# A nanobody against the helix and strand surface of a UPF0102 protein

The surface covered by the nanobody comprised one face of a helix, a short neighbouring strand and the loops around them. It belonged to the UPF0102 protein GLUCOINTEAF2_0202038 from Komagataeibacter. All structures and outcomes described here were computed, so they are plausible predictions that no measurement has confirmed.

Target sequence: MTQQDARPAQTGRQRRGRRAFSDGMAAERLAIADLQARGWRVLLHRARTRWGEVDIVALRAGCLMFAEIKARPSLLAAGEAIRPSQVARIMNAAQFLCAANPDWAYDSIRFDVGAVLPGNVVEWIPDAFRQY

Starting nanobody: QVQLQESGGGLVQPGGSLRLSCAASGSILSAFFFGWYRQDPGKGRELVALIFATGGPYYAGSVKGRFTISRDNAKNTVYLEMSSLKPEDTAVYYCNALKIGASGGLRSFWGQGTQVTVSS

A model of the two together, with the target as the first chain:
């Protein structure tokens, strides 16, 4: 959990907050459009639970995908942005969402990272959250 | 294959207590979660309580403080201890587990249900 910070510095706080919000929202919308174009049915966007928020939940051909979206300069950078503690929280959130939605029809679950790269290109790291 | 068998339901007066059991035929150690659900006739199943391998339990608001979910891994059994029962708790209670199935994907396993009736 990121500590709440009192930020009196107007320029730094304003620029940082505005950029992070703008990147996240725009990136998620691009990722959703890309998933829909690939035949995914988006079930939830920004699904909040006690264990955290999952950016996208989508279903296609019996595969239930839980996706985190990162706006980064490269696919490698997007993959490296996921920390072990975030993986655990996303996994717990996904387990709750599955339990809370027993009518979802799937036979497999996958955790993906969607990378939104320069030029509004969306690339995917499938199965990015497996514990190996 | 995992099979789930609920037991412990019955008729009880308002304010009474019951303990439901869900016995699994296979190991529960690989399950992502176990959940108790309940269903009124003609309605969908409502999540009542949920237990994770590593997280604290979840309870629906209508039962929080009255119901306790727990598990005994050695007995492959999940419990729902219900106290201060109310007429609106009357339902068929189902046990559910999400775990890796024989095909390698995650699969949901349901028991047959046990009836709980709270009536004077």
């Amino acid at each position: 959990m990121t500590q709440q910070d009192a930020r009196p510095a107007q320029t730094g706080r304003q620029r940082r907050g505005r950029r992070a919000f703008s990147d996240g929202m725009a990136a998620e919308r691009l990722a959703i459009a890309d998933l829909q174009a690939r035949g995914w049915r988006v079930l939830l966007h920004r699904a909040r639970t006690r264990w955290g928020e999952v950016d996208i939940v989508a279903l296609r051909a019996g595969c239930l995908m839980f996706a985190e979206i990162k706006a980064r300069p490269s696919l490698l950078a997007a993959g490296e942005a996921i920390r072990p503690s975030q993986v655990a929280r996303i996994m717990n959130a996904a387990q709750f969402l599955c339990a809370a939605n027993p009518d979802w029809a799937y036979d497999s679950i996958r955790f993906d990272v969607g990378a939104v790269l320069p030029g509004n290109v969306v690339e995917w790291i499938p199965d990015a959250f497996r514990q190996y | 294959q995992v099979q789930l068998q609920e037991s412990g339901g019955g008729l009880v007066q308002p304010g009474g207590s019951l303990r439901l059991s869900c016995a699994a035929s296979g190991s529960i150690l690989s399950a992502f979660f176990f959940g108790w659900y309940r269903q009124d006739p003609g309605k969908g199943r409502e999540l009542v309580a949920l237990i994770f391998a590593t997280g604290g339990p979840y309870y629906a608001g209508s039962v929080k403080g009255r119901f306790t979910i727990s598990r005994d891994n050695a007995k492959n059994t999940v419990y729902l201890e219900m106290s201060s029962l109310k007429p609106e708790d009357t339902a068929v209670y189902y046990c559910n587990a999400l775990k890796i199935g024989a095909s390698g994907g995650l699969r949901s396993f349901w028991g047959q249900g046990t009836q709980v009736t709270v009536s004077s």

Residues are numbered sequentially along each chain, without an antibody numbering scheme. Each trial made one or more swaps in the binder's complementarity-determining regions (CDRs) and was compared with the parent sequence, the best design up to that point.

## CDR2 and its neighbouring loops

In trial 1, the CDR2 swaps p.Leu50Ile/p.Phe52Tyr/p.Gly56Arg were disfavored by the calculation. They introduced a β-branch, a hydroxyl and a positive charge. Neither the starting nanobody nor the variant could be placed reliably on the target, so contacts could not explain the result.

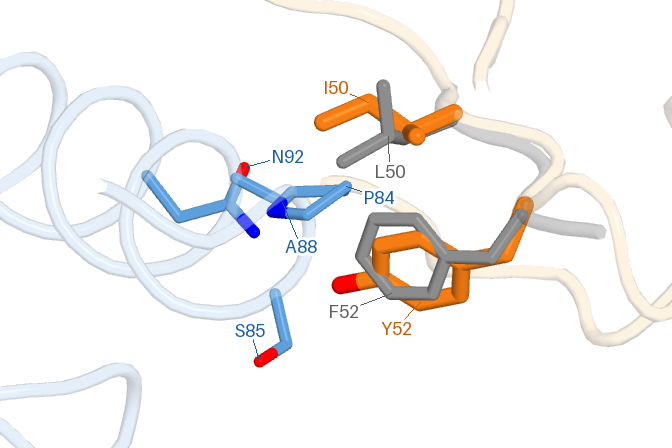
Binder swaps p.Leu50Ile/p.Phe52Tyr, with the old binder laid onto the new pose, old side chains in gray, new ones in orange, and target Pro84, Ser85, Ala88 and Asn92 in blue. Dashes in these pictures mark polar contacts in a single prediction; the text counts only contacts that most of the models share.

Trial 2 tested p.Gly56Ala alone, and predicted binding was weaker. Alanine restricts a backbone more than glycine does, but the binding mode remained too uncertain to show whether that mattered.

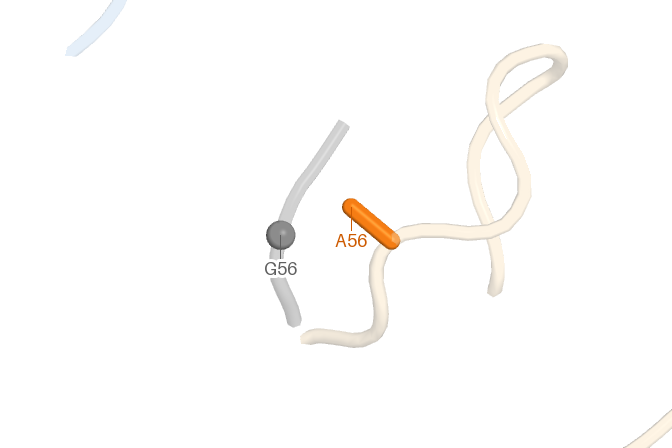
Binder swap p.Gly56Ala, with no target residue near enough to be drawn.

The swaps of trial 3, p.Leu29Ser/p.Phe52Leu/p.Ala53Asn, were inferior by the score. They made CDR1 and CDR2 more polar and removed an aromatic ring, again without a dependable interface to interpret.

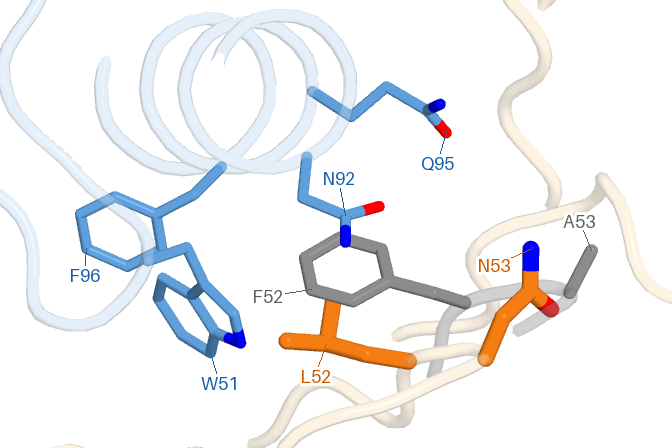
Binder swaps p.Phe52Leu/p.Ala53Asn beside target Trp51, Asn92, Gln95 and Phe96.

In trial 4, p.Phe33Tyr/p.Leu98Tyr/p.Gly105Ser was predicted to bind worse. Hydroxyl-bearing side chains in CDR1 and CDR3 left the nanobody's position unresolved.

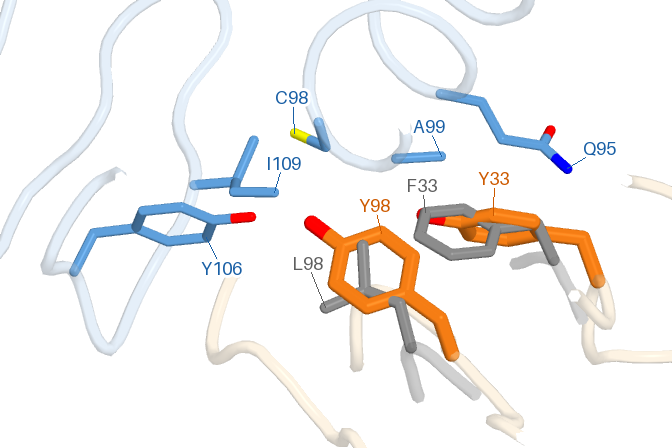
Binder swaps p.Phe33Tyr/p.Leu98Tyr with target Gln95, Cys98, Ala99, Tyr106 and Ile109.

Trial 5 combined p.Phe33Tyr/p.Phe52Tyr/p.Thr54Ile and was disfavored. Both rings gained a hydroxyl while position 54 lost one, and no trustworthy contacts emerged to suggest a cause.

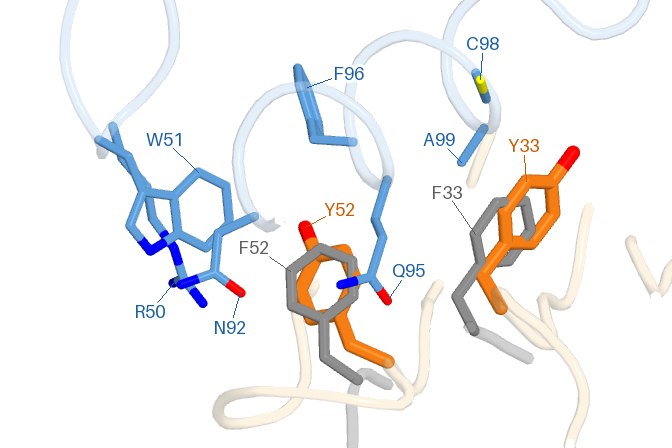
Binder swaps p.Phe33Tyr/p.Phe52Tyr near target Trp51, Asn92, Gln95, Phe96 and Ala99.

With p.Phe33Lys/p.Phe52Tyr/p.Tyr58Phe, in trial 6, predicted binding was weaker. This variant, which put a charge in place of a CDR1 ring, also lacked a well-defined placement. The starting nanobody remained the parent sequence.

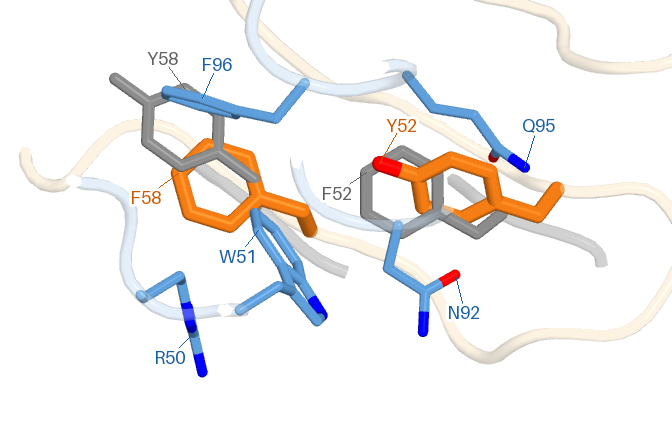
Binder swaps p.Phe52Tyr/p.Tyr58Phe with target Arg50, Trp51, Asn92, Gln95 and Phe96.

## CDR3 and the loop before the target strand

In trial 7, p.Gly105Arg was strongly favored by the calculation and became the parent sequence. The nanobody now took a well-defined position, in which Arg105 of CDR3 lay against target Asp107 and formed a salt bridge with it. Glycine has no side chain to offer a carboxylate, and the serine included in trial 4 was short and uncharged. Charge pairing therefore plausibly helped to locate the loop.

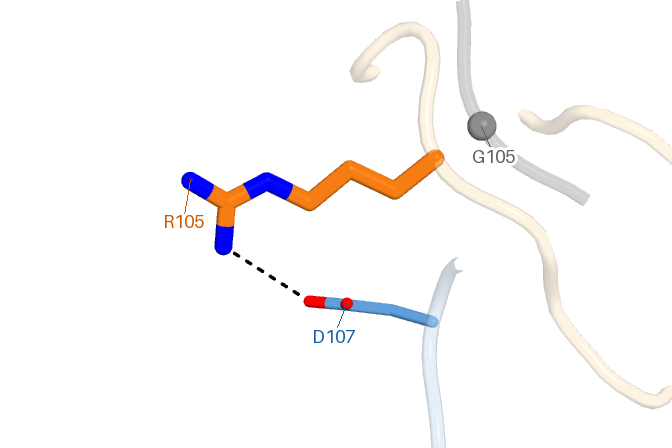
Binder swap p.Gly105Arg beside target Asp107.

Trial 8 introduced p.Leu98Phe, which was predicted to bind far worse. Binder Leu98 had rested against target Tyr106, whereas the phenylalanine met target Ala99 and the nanobody shifted. Binder Phe33 gained contact with target Gln95, and framework Tyr37 with target Ala99 and Pro102. However, binder Phe32, Phe33 and Phe52 parted from target Ile109, Cys98 and Asn92, respectively. The ring probably fitted poorly in the leucine's place, and the new contacts did not make up for the displacement.

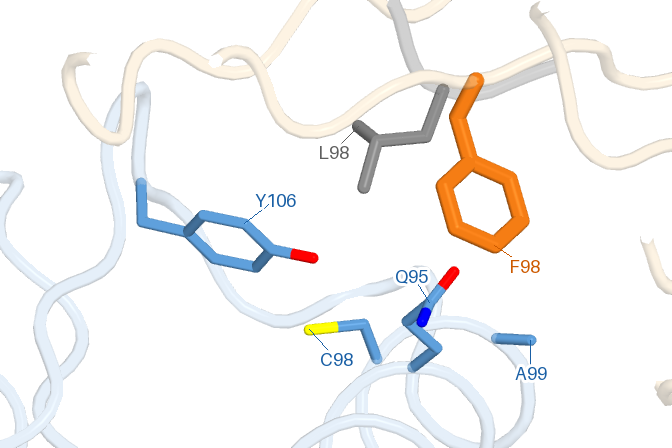
Binder swap p.Leu98Phe among target Gln95, Cys98, Ala99 and Tyr106.

## The face of the target helix

The swaps p.Phe32His/p.Phe52Ser/p.Gly55Gln, in trial 9, were far inferior by the score. In the parent sequence, Phe32 lay against target Gln95, Cys98, Ile109 and Gln131. Binder Phe52 covered target Trp51, Asn92 and Gln95, while Gly55 only grazed the first two. The variant could no longer be placed reliably, perhaps because polar side chains replaced two broad nonpolar surfaces, although no single swap could be blamed.

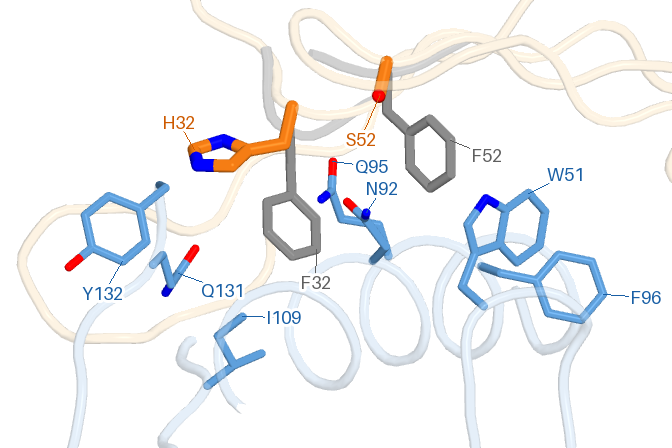
Binder swaps p.Phe32His/p.Phe52Ser, with the variant laid onto the earlier design's pose, near target Trp51, Asn92, Gln95, Ile109 and Gln131.

In trial 10, p.Phe33Ile/p.Gly55Ala/p.Tyr58Gly made predicted binding much weaker. Binder Phe33 had sat over target Cys98 and Ala99, and binder Tyr58 against target Trp51 and Phe96, whereas Gly55 had made little contact. The defined binding mode disappeared. Small helix residues leave room for a large partner and exposed aromatics offer broad surfaces to cover, so losing either ring may have been costly.

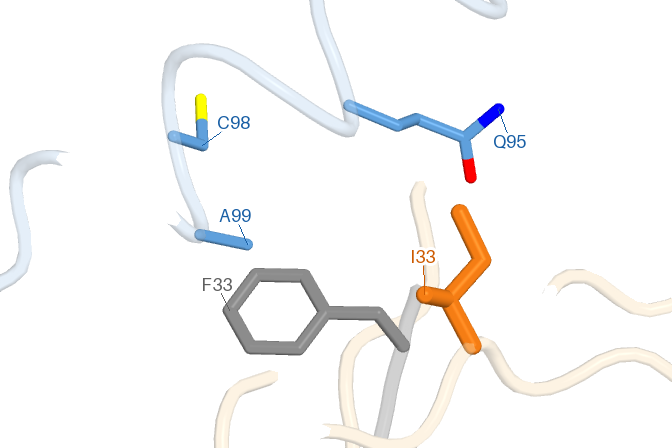
Binder swap p.Phe33Ile with target Gln95, Cys98 and Ala99.

Trial 11, p.Phe33Ile/p.Thr54Tyr/p.Leu98Asp, was strongly disfavored. Besides removing the Phe33 ring, it replaced a threonine that hydrogen-bonded to target Asn92 and put a charge where leucine had met target Tyr106. Any of these could have made the placement uncertain again. The parent sequence still carried only p.Gly105Arg.

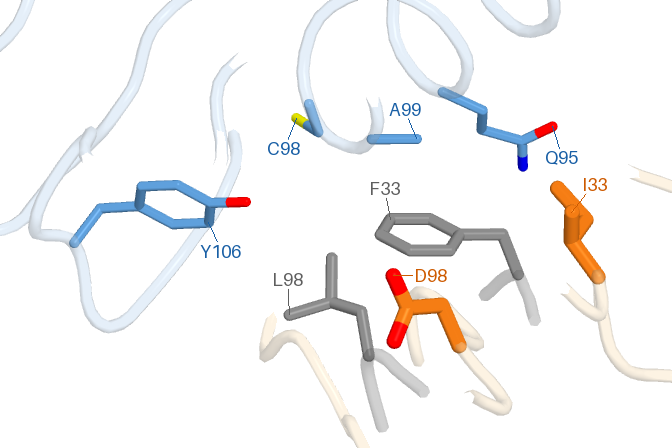
Binder swaps p.Phe33Ile/p.Leu98Asp near target Gln95, Cys98, Ala99 and Tyr106.

## The strand edge and the flanking loops

In trial 12, p.Leu106Val was superior by the score and was carried forward. Like the leucine, binder Val106 contacted target Tyr106, Asp107, Ser108 and Ile109 and shared a main-chain hydrogen bond with Asp107. The differences lay nearby: binder Gly104 gained a main-chain hydrogen bond with target Ile109, and binder Ile100 came against the same residue. Binder Phe32 exchanged target Ile109 for Ala94, and Arg105 lost its close packing with target Asp107. Valine favors extended backbones, which may have helped CDR3 align with the strand.

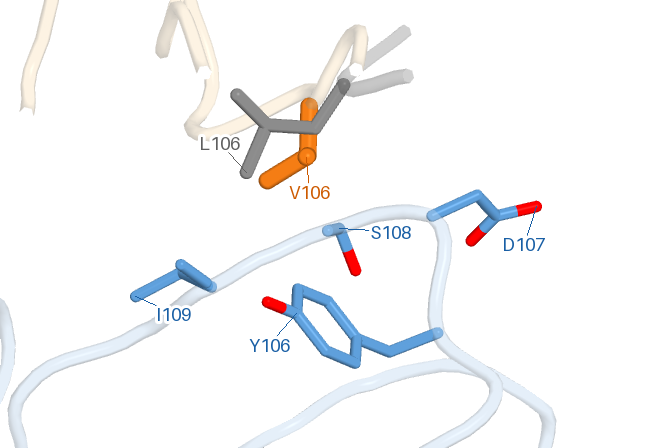
Binder swap p.Leu106Val along target Tyr106, Asp107, Ser108 and Ile109.

Trial 13 made the CDR2 swaps p.Phe52Leu/p.Thr54Asp/p.Pro57Thr, and the variant was predicted to bind better, becoming the parent sequence. Leu52 kept the contacts with target Trp51 and Gln95 and traded Phe96 for Asn92. Asp54 preserved the hydrogen bond to target Asn92. Where Pro57 had only brushed target Trp51, the Thr57 backbone hydrogen-bonded to target Arg50, possibly because the loop was freed from proline's constraint. Elsewhere, binder Phe33 reached target Gln95, and the backbone of binder Ala102 bonded to target Arg130. The gain belonged to the set, and p.Phe52Leu had also been part of the disfavored trial 3.

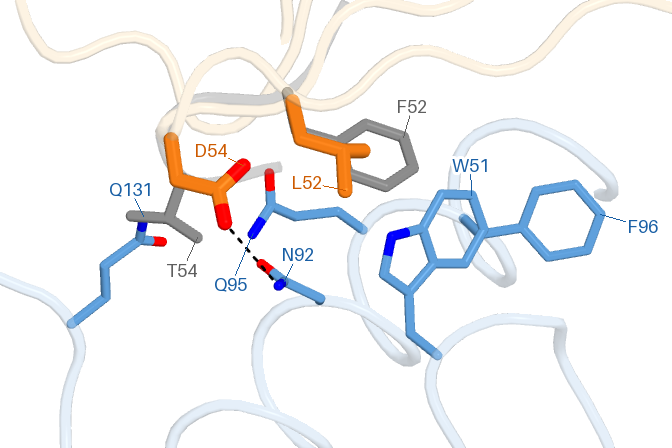
Binder swaps p.Phe52Leu/p.Thr54Asp with target Trp51, Asn92, Gln95, Phe96 and Gln131.

With p.Phe33Leu/p.Leu52Val/p.Gly104Trp, in trial 14, predicted binding was far weaker. Trp104 kept the main-chain bond with target Ile109, lay against target Met91, Ile109, Phe111 and Arg130, and hydrogen-bonded to target Asp127. Binder Leu47 and Ile100 also reached target Ala100 and Gln95, respectively. Yet Leu33 lost target Cys98 and Ala99, and Val52 made no lasting contact. Binder Phe32 left target Ala94 and Gln95, and binder Ala53 lost its backbone bond to the latter. The hold on the helix apparently mattered more than the added contacts, whether the smaller side chains or the bulky tryptophan had loosened it.

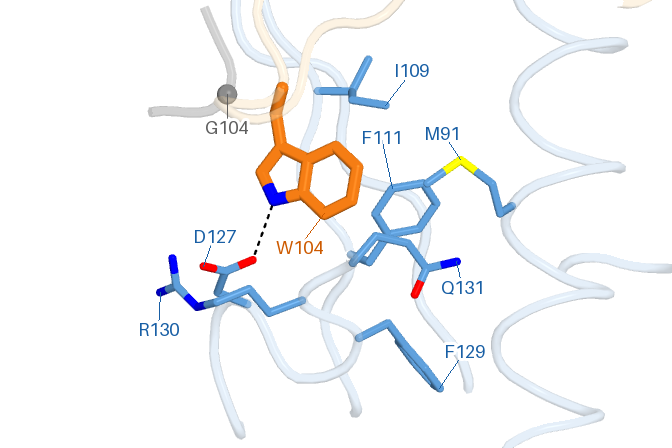
Binder swap p.Gly104Trp among target Met91, Ile109, Phe111, Asp127 and Arg130.

In trial 15, p.Phe32Asn/p.Ala102Glu/p.Gly104Thr was disfavored by the calculation. Binder Phe32 had touched target Ala94, Gln95 and Gln131, of which asparagine retained only Gln95. Both CDR3 positions kept their backbone bonds, Thr104 added contact with target Arg130, and binder Leu47 met target Ala100. Against this, binder Ala53 lost its bond to target Gln95, and Tyr58 left target Trp51. Reduced coverage at position 32 was a possible cause, though it was not isolated.

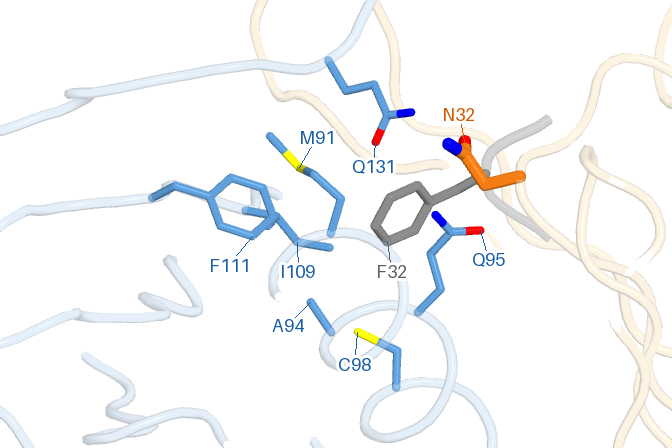
Binder swap p.Phe32Asn near target Ala94, Gln95, Ile109, Phe111 and Gln131.

Trial 16, p.Phe32Trp/p.Gly56Ala/p.Ile100Leu, was superior by the score and was retained. Trp32 kept the phenylalanine's contacts, extended to target Ile109 and Phe111, and hydrogen-bonded to target Gln131. An indole offers both a larger surface and a hydrogen-bond donor, which appeared to suit this junction of helix, strand and loop. Ala56 met target Trp51, where glycine had made no stable contact, while binder Tyr58 withdrew from that residue. Leu100 only skimmed target Ile109, against which the isoleucine had rested. The contributions could not be separated, and p.Gly56Ala alone had been disfavored in the starting nanobody.

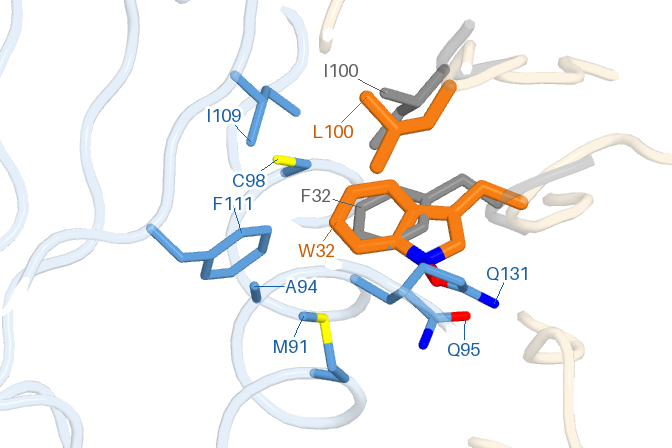
Binder swaps p.Phe32Trp/p.Ile100Leu with target Ala94, Gln95, Ile109, Phe111 and Gln131.

## The interface as a whole

The best design came from trial 16 and carried p.Phe32Trp/p.Phe52Leu/p.Thr54Asp/p.Gly56Ala/p.Pro57Thr/p.Ile100Leu/p.Gly105Arg/p.Leu106Val. It was predicted to bind far better than the starting nanobody, through a confidently modelled interface.

Final nanobody: QVQLQESGGGLVQPGGSLRLSCAASGSILSAWFFGWYRQDPGKGRELVALILADGATYYAGSVKGRFTISRDNAKNTVYLEMSSLKPEDTAVYYCNALKLGASGRVRSFWGQGTQVTVSS

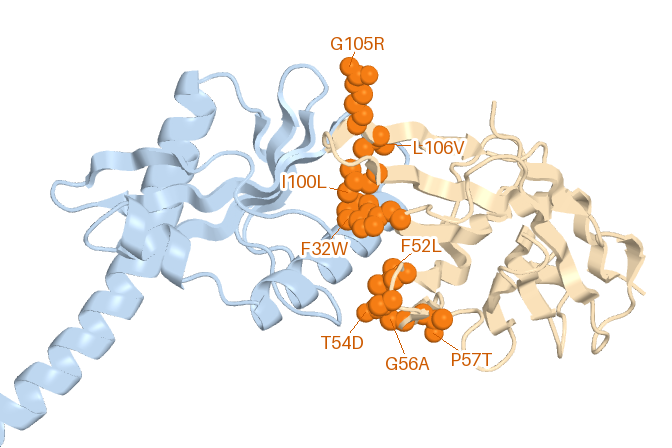
The whole final complex, with the target in pale blue, the binder in pale orange and side chains that differ from the start as orange spheres.

The clearest preferences came from single swaps in CDR3. The predictions favored arginine at binder position 105, introduced opposite target Asp107, valine at 106 along the strand, and leucine over phenylalanine at 98, against target Tyr106. Binder Ala102 and Gly104 needed only their backbones to bond to target Arg130 and Ile109.

Over the helix, where the evidence came from combined swaps, the predictions favored a large aromatic at binder position 32, phenylalanine at 33, a nonpolar residue of at least leucine's size at 52, and a small hydrogen-bonding partner for target Asn92 at 54. Binder Ala56 and Thr57 engaged the target loop at Trp51 and Arg50, while binder Leu50 and Tyr58 covered target Phe96. Framework Tyr37, Leu47 and Trp110, never varied, completed the contact around target Ala99 and Pro102.

The predictions disfavored combinations that shrank the rings at binder positions 32 and 33, cut position 52 to valine or serine, removed the ring at 58, put a charge at 98 or enlarged Gly104. Overall, they favored a binder that paired CDR3 with the strand while keeping its nonpolar cover over the helix.